A nanobody against an ATP synthase delta/epsilon domain

The binder covers a largely hydrophobic patch of strands, with a loop and several lysines at its edge, on an ATP synthase F1 delta/epsilon subunit N-terminal domain-containing protein from Candidatus Margulisiibacteriota. Nothing here is measured in a lab: all structures and outcomes are computed predictions.

The target: MSQKLQCKIWSLKEKLFEGEIDSITYPNIDLGPTTILKDHIATVGLIKKGKLKYQANDELQSLEVSKGIIHVEKNQVVVLLMPS

The starting nanobody, numbered sequentially rather than by an antibody scheme: QVQLQESGGGLVQPGGSLRLSCAASGRISSNYDTSWFRQAPGKEREFVAVALGRFGIIFYADSVQGRFTVSRDDAKNTVYLQMNSLKPEDTAVYYCAILNFMDIDDDNIYWGQGTQVTVSA

Mutations are all in the binder. Each mutant is built on and compared with the running best, initially the starting design.

1. What happens to predicted affinity when leucine 99 to phenylalanine is introduced in CDR3, where the leucine grazes target Leu12? It holds steady, and the mutation is set aside. The ring packs against target Leu12 and Leu80, so there seems to be room for it, but the added contact brings no clear gain.

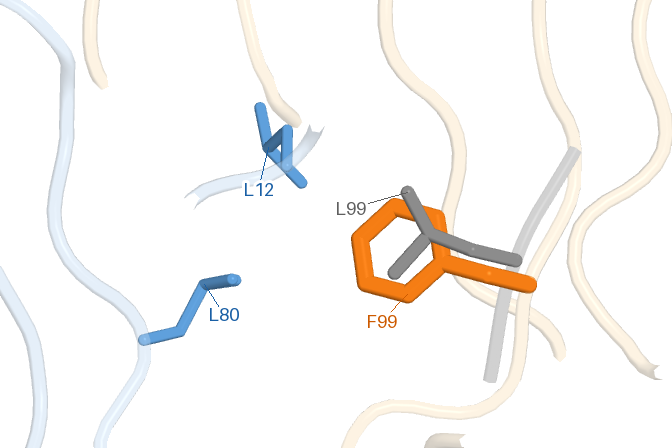
Leucine 99 to phenylalanine beside target Leu12 and Leu80, with the old side chain gray, the new one orange and target residues blue. These views use one predicted model apiece and draw its polar contacts as dashes; the text goes by what most predictions agree on, which may be fewer bonds.

2. This mutant combines valine 50 to arginine and phenylalanine 59 to isoleucine in CDR2 with isoleucine 104 to leucine in CDR3. Val50 touches target Leu12 and Met82, Phe59 touches Gly68 and Met82, and Ile104 lies against Trp10 while its backbone hydrogen-bonds to Lys8. Is predicted binding lower or higher? Much lower. No reliable pose emerges. Burying a charged arginine among greasy residues is a plausible cause, though no mutation is isolated.

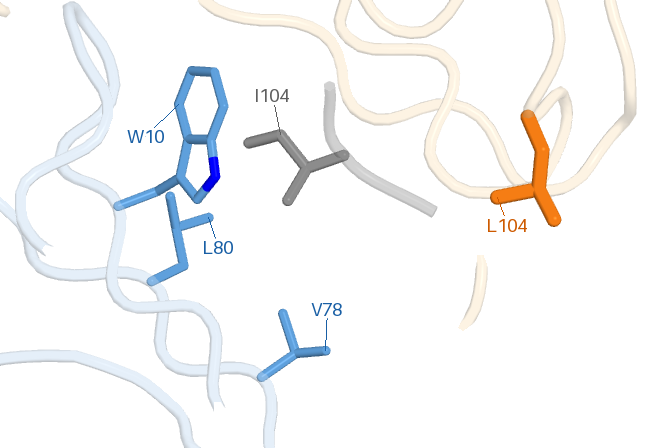
Isoleucine 104 to leucine, laid onto the earlier pose, with target Trp10, Val78 and Leu80.

3. Does methionine 102 to leucine, at a CDR3 position resting on target His71, make a better or a worse binder? Neither; it is predicted to stay comparable and is not adopted. Leucine keeps the His71 contact, suggesting that either nonpolar chain can cover this ring.

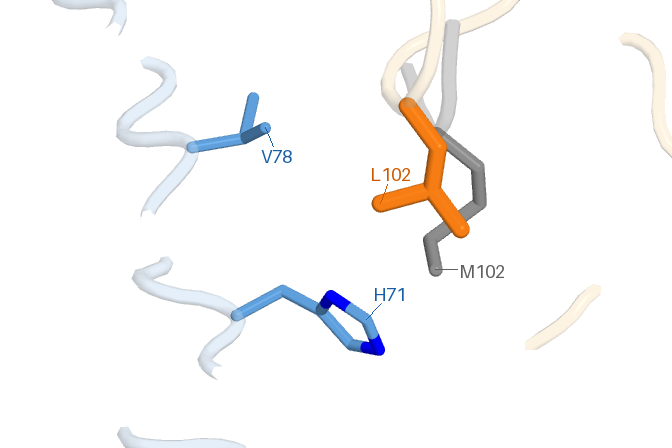
Methionine 102 to leucine near target His71 and Val78.

4. Take methionine 102 to asparagine, isoleucine 104 to valine and isoleucine 109 to serine, all in CDR3. The methionine covers target His71, and both isoleucines touch Trp10. True or false: the mutant is predicted to bind less well than the running best. True, far less well. It finds no dependable placement, perhaps because smaller or more polar side chains strip hydrophobic cover from both rings at once.

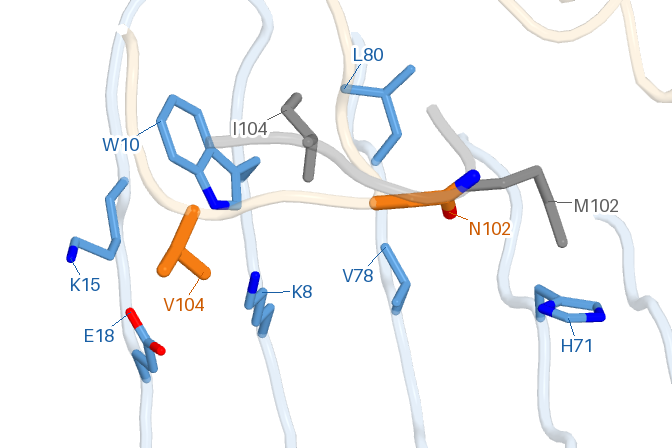
Isoleucine 104 to valine and methionine 102 to asparagine, laid onto the earlier pose, with target Lys8, Trp10 and His71.

5. Next come leucine 52 to valine and phenylalanine 59 to leucine in CDR2, with aspartate 105 to asparagine and aspartate 106 to glycine in CDR3. Leu52 touches target Ile69, Phe59 touches Gly68 and Met82, and both aspartates skim Trp10, with Asp106 also near Lys15. What happens to predicted affinity? It falls. The binder shifts, and its Leu59 moves onto target Leu46. Binder Arg54 gains a salt bridge to target Glu73, but binder Phe55 and Phe101 leave Ile69 and Ile104 leaves Trp10. The lost packing probably outweighs the new charge pair.

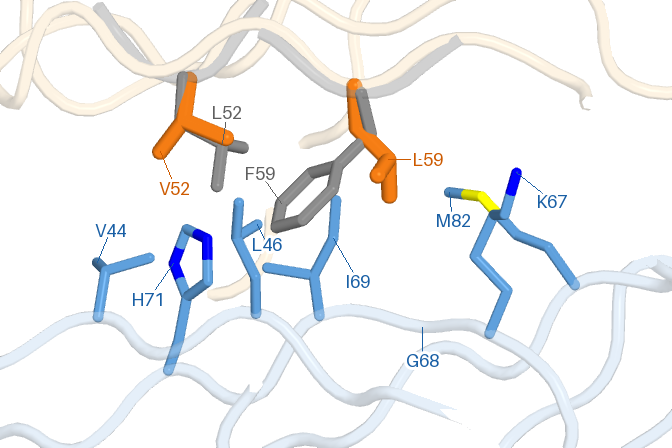
Phenylalanine 59 to leucine and leucine 52 to valine, with the old binder laid onto the new pose, near target Leu46, Ile69 and Met82.

6. Is predicted binding lower or higher after isoleucine 104 to phenylalanine, at the residue that contacts target Trp10 and Lys8? Neither; it is essentially the same, and isoleucine stays. The backbone hydrogen bond survives, the ring leans on Lys8, and binder Phe101 picks up Trp10, which may compensate for the contact given up.

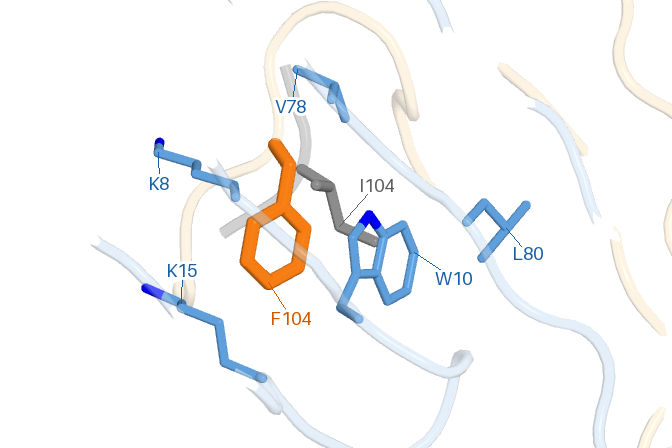
Isoleucine 104 to phenylalanine near target Lys8 and Trp10.

7. Does isoleucine 104 to proline, at that same contact with target Trp10 and Lys8, give a better or a worse binder? A worse one, by prediction, with no trustworthy pose. Proline lacks an amide hydrogen and restricts the backbone, so it may disrupt the hydrogen bond to Lys8 that both isoleucine and phenylalanine can make.

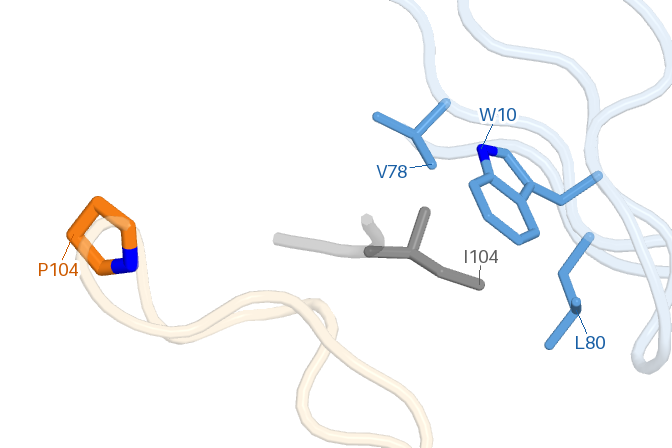
Isoleucine 104 to proline, laid onto the earlier pose, with target Trp10, Val78 and Leu80.

8. This CDR3 mutant joins leucine 99 to phenylalanine, methionine 102 to leucine, aspartate 103 to arginine and aspartate 105 to serine. Leu99 grazes target Leu12, Met102 covers His71, Asp103 has no lasting contact and Asp105 skims Trp10. True or false: predicted binding drops below the running best. False; it improves, and all four mutations carry forward. Phe99 reaches target Leu12 and Leu80, and Leu102 keeps His71. Those two are neutral singly, which points to the aspartate replacements or the combination. Yet Arg103 only brushes target Lys8 and Ser105 only brushes Trp10, so contacts leave the gain unexplained.

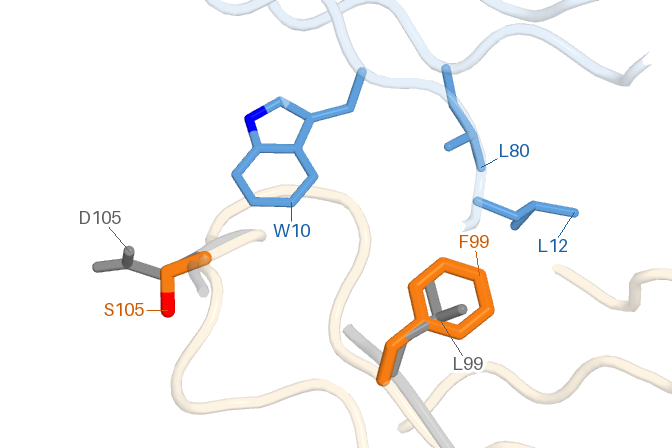
Leucine 99 to phenylalanine and aspartate 105 to serine with target Trp10, Leu12 and Leu80.

9. Consider valine 50 to tyrosine, leucine 102 to threonine, serine 105 to tryptophan and isoleucine 109 to methionine. Val50 meets target Leu12 and Met82, Leu102 meets His71, and the other two lightly touch Trp10, with Ile109 also near Leu12. What happens to predicted affinity? It falls. Tyr50 packs against target Leu80 and Met82, and Trp105 against Trp10, but the binder shifts. Its Thr102 hardly reaches His71, Phe55 loses that ring and Phe99 loses Leu80. The bulky newcomers may displace their neighbours.

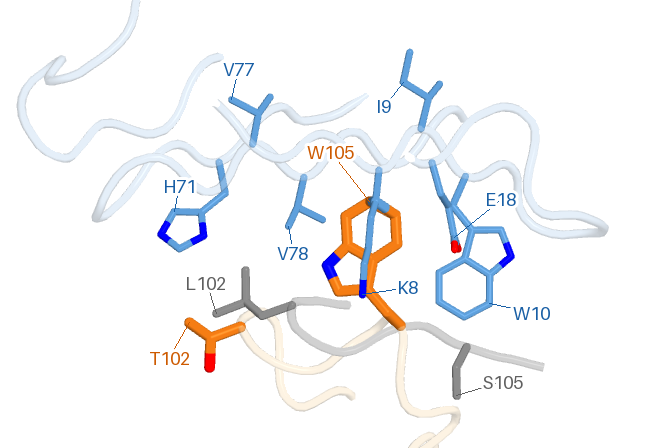
Serine 105 to tryptophan and leucine 102 to threonine near target Trp10 and His71.

10. Is predicted binding lower or higher after phenylalanine 99 to threonine, which replaces the ring against target Leu12 and Leu80? Lower. Threonine makes no lasting contact, and binder Phe101 loses target Ile69 and His71. Since leucine and phenylalanine both serve here, a sizeable nonpolar side chain may help hold CDR3 in place.

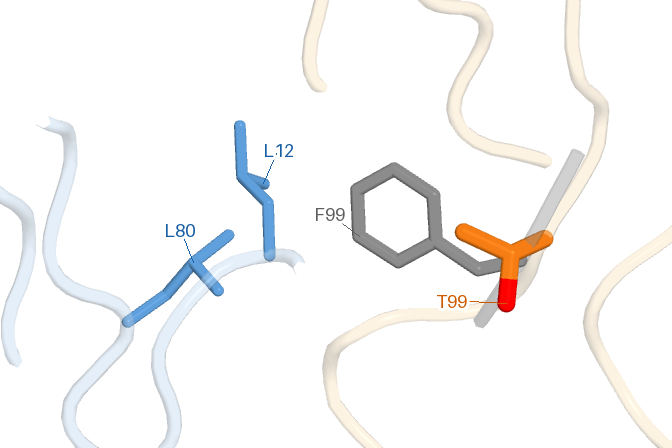
Phenylalanine 99 to threonine with target Leu12 and Leu80.

11. Now take isoleucine 57 to valine in CDR2, with phenylalanine 101 to leucine and arginine 103 to leucine. Ile57 touches target Leu46, Phe101 spans Ile69, His71, Val78 and Leu80, and Arg103 brushes Lys8. Is this a better or a worse binder? It is predicted to be worse. Val57 keeps Leu46 and Leu103 has no stable partner, while Leu101 retains only Val78 and Leu80. Its shorter reach is a likely cause, though not tested alone.

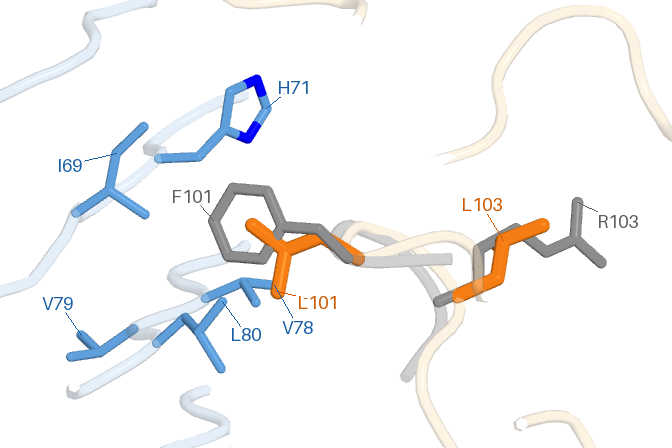
Phenylalanine 101 to leucine and arginine 103 to leucine with target Ile69, His71, Val78 and Leu80.

12. True or false: with isoleucine 57 to tyrosine, at the contact with target Leu46, predicted binding falls short of the running best. False; it is about as good, and isoleucine is retained. Tyrosine adds target Ile69 while binder Phe59 loses Gly68, apparently an even trade.

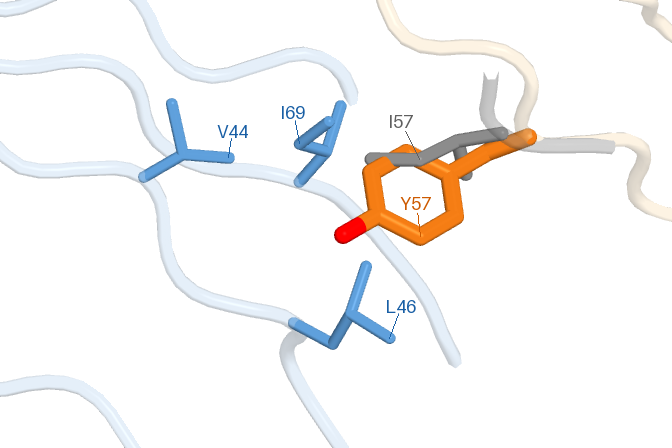
Isoleucine 57 to tyrosine beside target Val44, Leu46 and Ile69.

13. This mutant has isoleucine 28 to valine and threonine 34 to serine, at CDR1 positions without lasting target contact, and aspartate 106 to tyrosine, where the aspartate skims target Trp10. What happens to predicted affinity? It rises, and all three join the running best. Tyr106 packs against target Trp10, Glu14 and Lys15 and hydrogen-bonds to the Lys15 backbone. The CDR1 residues still make no contact, so tyrosine is the likeliest contributor, though it is not isolated.

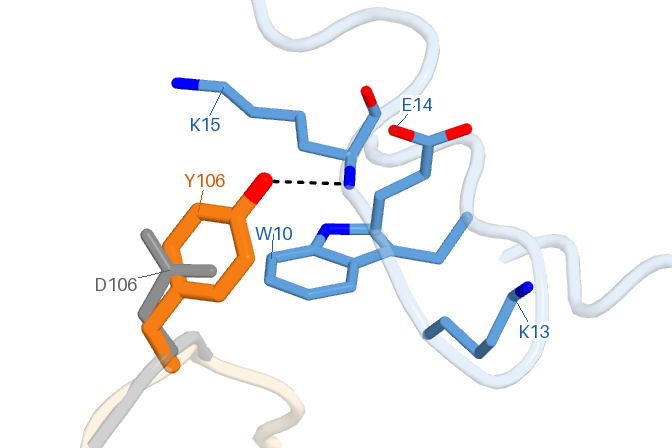
Aspartate 106 to tyrosine with target Trp10, Glu14 and Lys15.

14. Here the mutations are phenylalanine 55 to tyrosine in CDR2, phenylalanine 59 to glycine and isoleucine 104 to phenylalanine. Phe55 touches target Val44, Ile69 and His71, Phe59 covers Lys67, Gly68 and Met82, and Ile104 contacts Lys8 and Trp10. Is predicted binding lower or higher? Far lower. Tyr55 gains a hydrogen bond to His71, but Gly59 loses its contacts and Phe104 lies on Trp10 and Leu12 without the Lys8 bond. Phe104 alone is tolerated in mutant 6, so removing the ring at 59 is the stronger suspect.

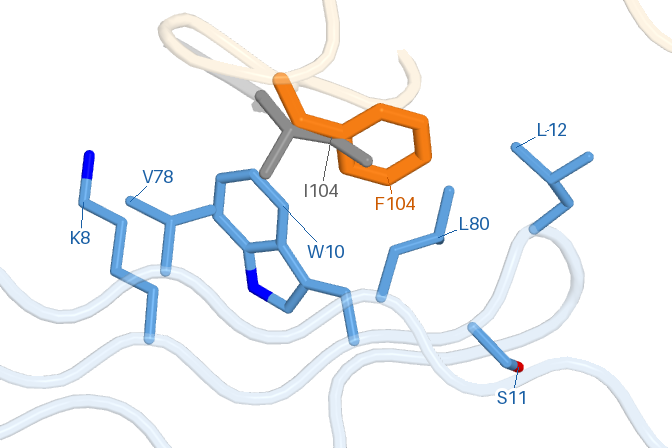
Isoleucine 104 to phenylalanine with target Lys8, Trp10 and Leu12.

15. Consider phenylalanine 101 to valine, arginine 103 to lysine, tyrosine 106 to phenylalanine and isoleucine 109 to glutamine. Phe101 spans target Ile69, His71, Val78 and Leu80, Tyr106 holds Trp10, Glu14 and Lys15, and the others graze Lys8, Trp10 or Leu12. Does this make a better or a worse binder? A much worse one is predicted. Val101 reaches only Leu80, which binder Phe99 loses, and Phe106 has no hydroxyl to bond with the Lys15 backbone. These losses probably add up.

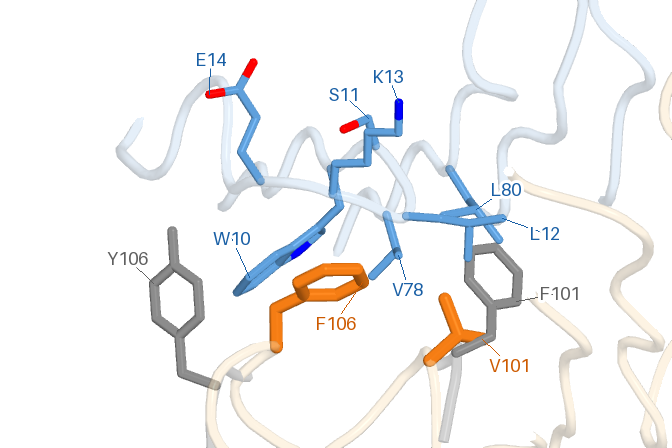
Tyrosine 106 to phenylalanine and phenylalanine 101 to valine with target Trp10, Glu14, Val78 and Leu80.

16. True or false: with glycine 53 to proline, at a CDR2 position lacking steady target contact, predicted binding is weaker than the running best. False; it is far stronger, and proline is carried forward. Pro53 makes no contact either. Elsewhere, binder Phe59 gains target Leu46, Ile109 settles on Leu12 and Phe37 trades Lys13 for Pro83, while Phe47 and Phe55 give up Pro83 and Ile69, respectively. These exchanges do not readily explain so large a gain; proline may stiffen CDR2 in a favorable shape.

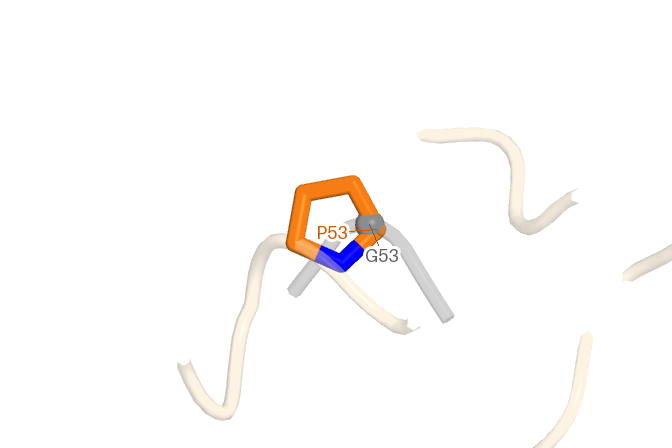
Glycine 53 to proline, with no target residue close enough to draw.

17. This mutant brings valine 50 to proline, phenylalanine 59 to leucine, phenylalanine 101 to leucine and serine 105 to tyrosine. Val50 touches target Met82, Phe59 spreads over Leu46, Lys67 through Ile69 and Met82, Phe101 spans Ile69, His71, Val78 and Leu80, and Ser105 skims Trp10. What happens to predicted affinity? It falls sharply, and the pose becomes uncertain. Losing both well-connected rings could account for this, as could proline distorting a strand or bulk at 105.

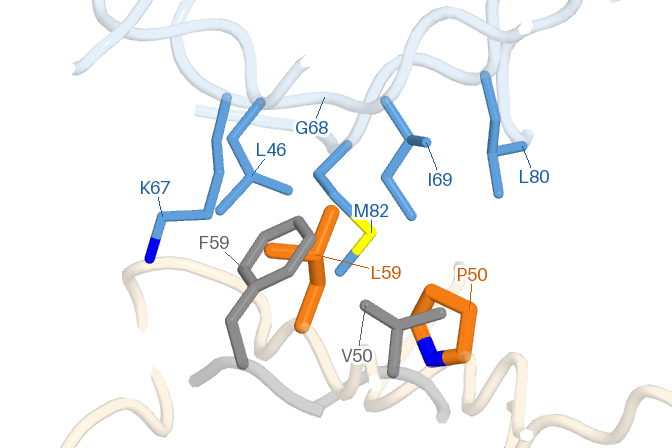
Phenylalanine 59 to leucine and valine 50 to proline near target Leu46, Gly68, Ile69 and Met82.

18. Is predicted binding lower or higher after serine 105 to leucine, where the serine just reaches target Trp10? Much lower. Leucine lies against target Lys8 and Glu18, while binder Tyr106 loses Trp10 and Phe59 loses Leu46. A greasy side chain probably suits this charged edge poorly and may pull CDR3 out of position.

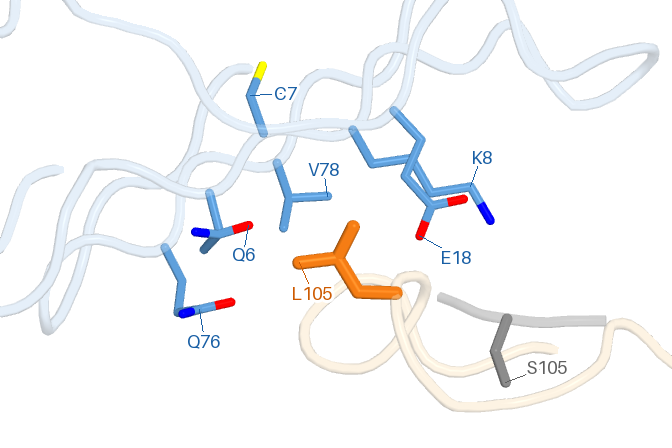
Serine 105 to leucine, with the old binder laid onto the new pose, near target Lys8 and Glu18.

The best design overall is mutant 16, which includes the mutations of mutants 8 and 13. It has a confidently modelled interface and is predicted to bind far better than the start.

Its sequence: QVQLQESGGGLVQPGGSLRLSCAASGRVSSNYDSSWFRQAPGKEREFVAVALPRFGIIFYADSVQGRFTVSRDDAKNTVYLQMNSLKPEDTAVYYCAIFNFLRISYDNIYWGQGTQVTVSA

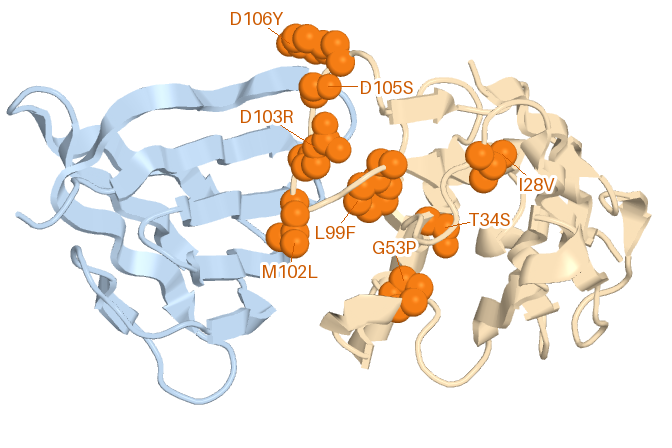
The final complex, with the target pale blue, the binder pale orange and side chains that differ from the start as orange spheres.

The predictions favor broad hydrophobic cover of this target's strands. Binder Phe59 spans target Leu46, Lys67 through Ile69 and Met82, while Phe101 spans Ile69, His71, Val78 and Leu80. Every mutant that shrinks either ring fares worse, though always with other mutations present. Binder position 99 favors leucine or phenylalanine near target Leu12, and 102 accepts methionine or leucine against His71. In the framework, Phe37, Phe47 and Trp111 extend the cover over target Leu12, Met82 and Pro83, and Asp62 pairs with Lys67.

Around target Trp10, the favored binder has a nonpolar residue at 104 whose backbone can bond to Lys8, a small polar serine at 105, and tyrosine at 106 reaching the Lys15 backbone. Proline at 53 gives the largest predicted gain without touching the target. The predictions argue against proline at 104, threonine at 99 and leucine at 105 and, less certainly, against replacing Val50 or putting aromatic bulk at 105.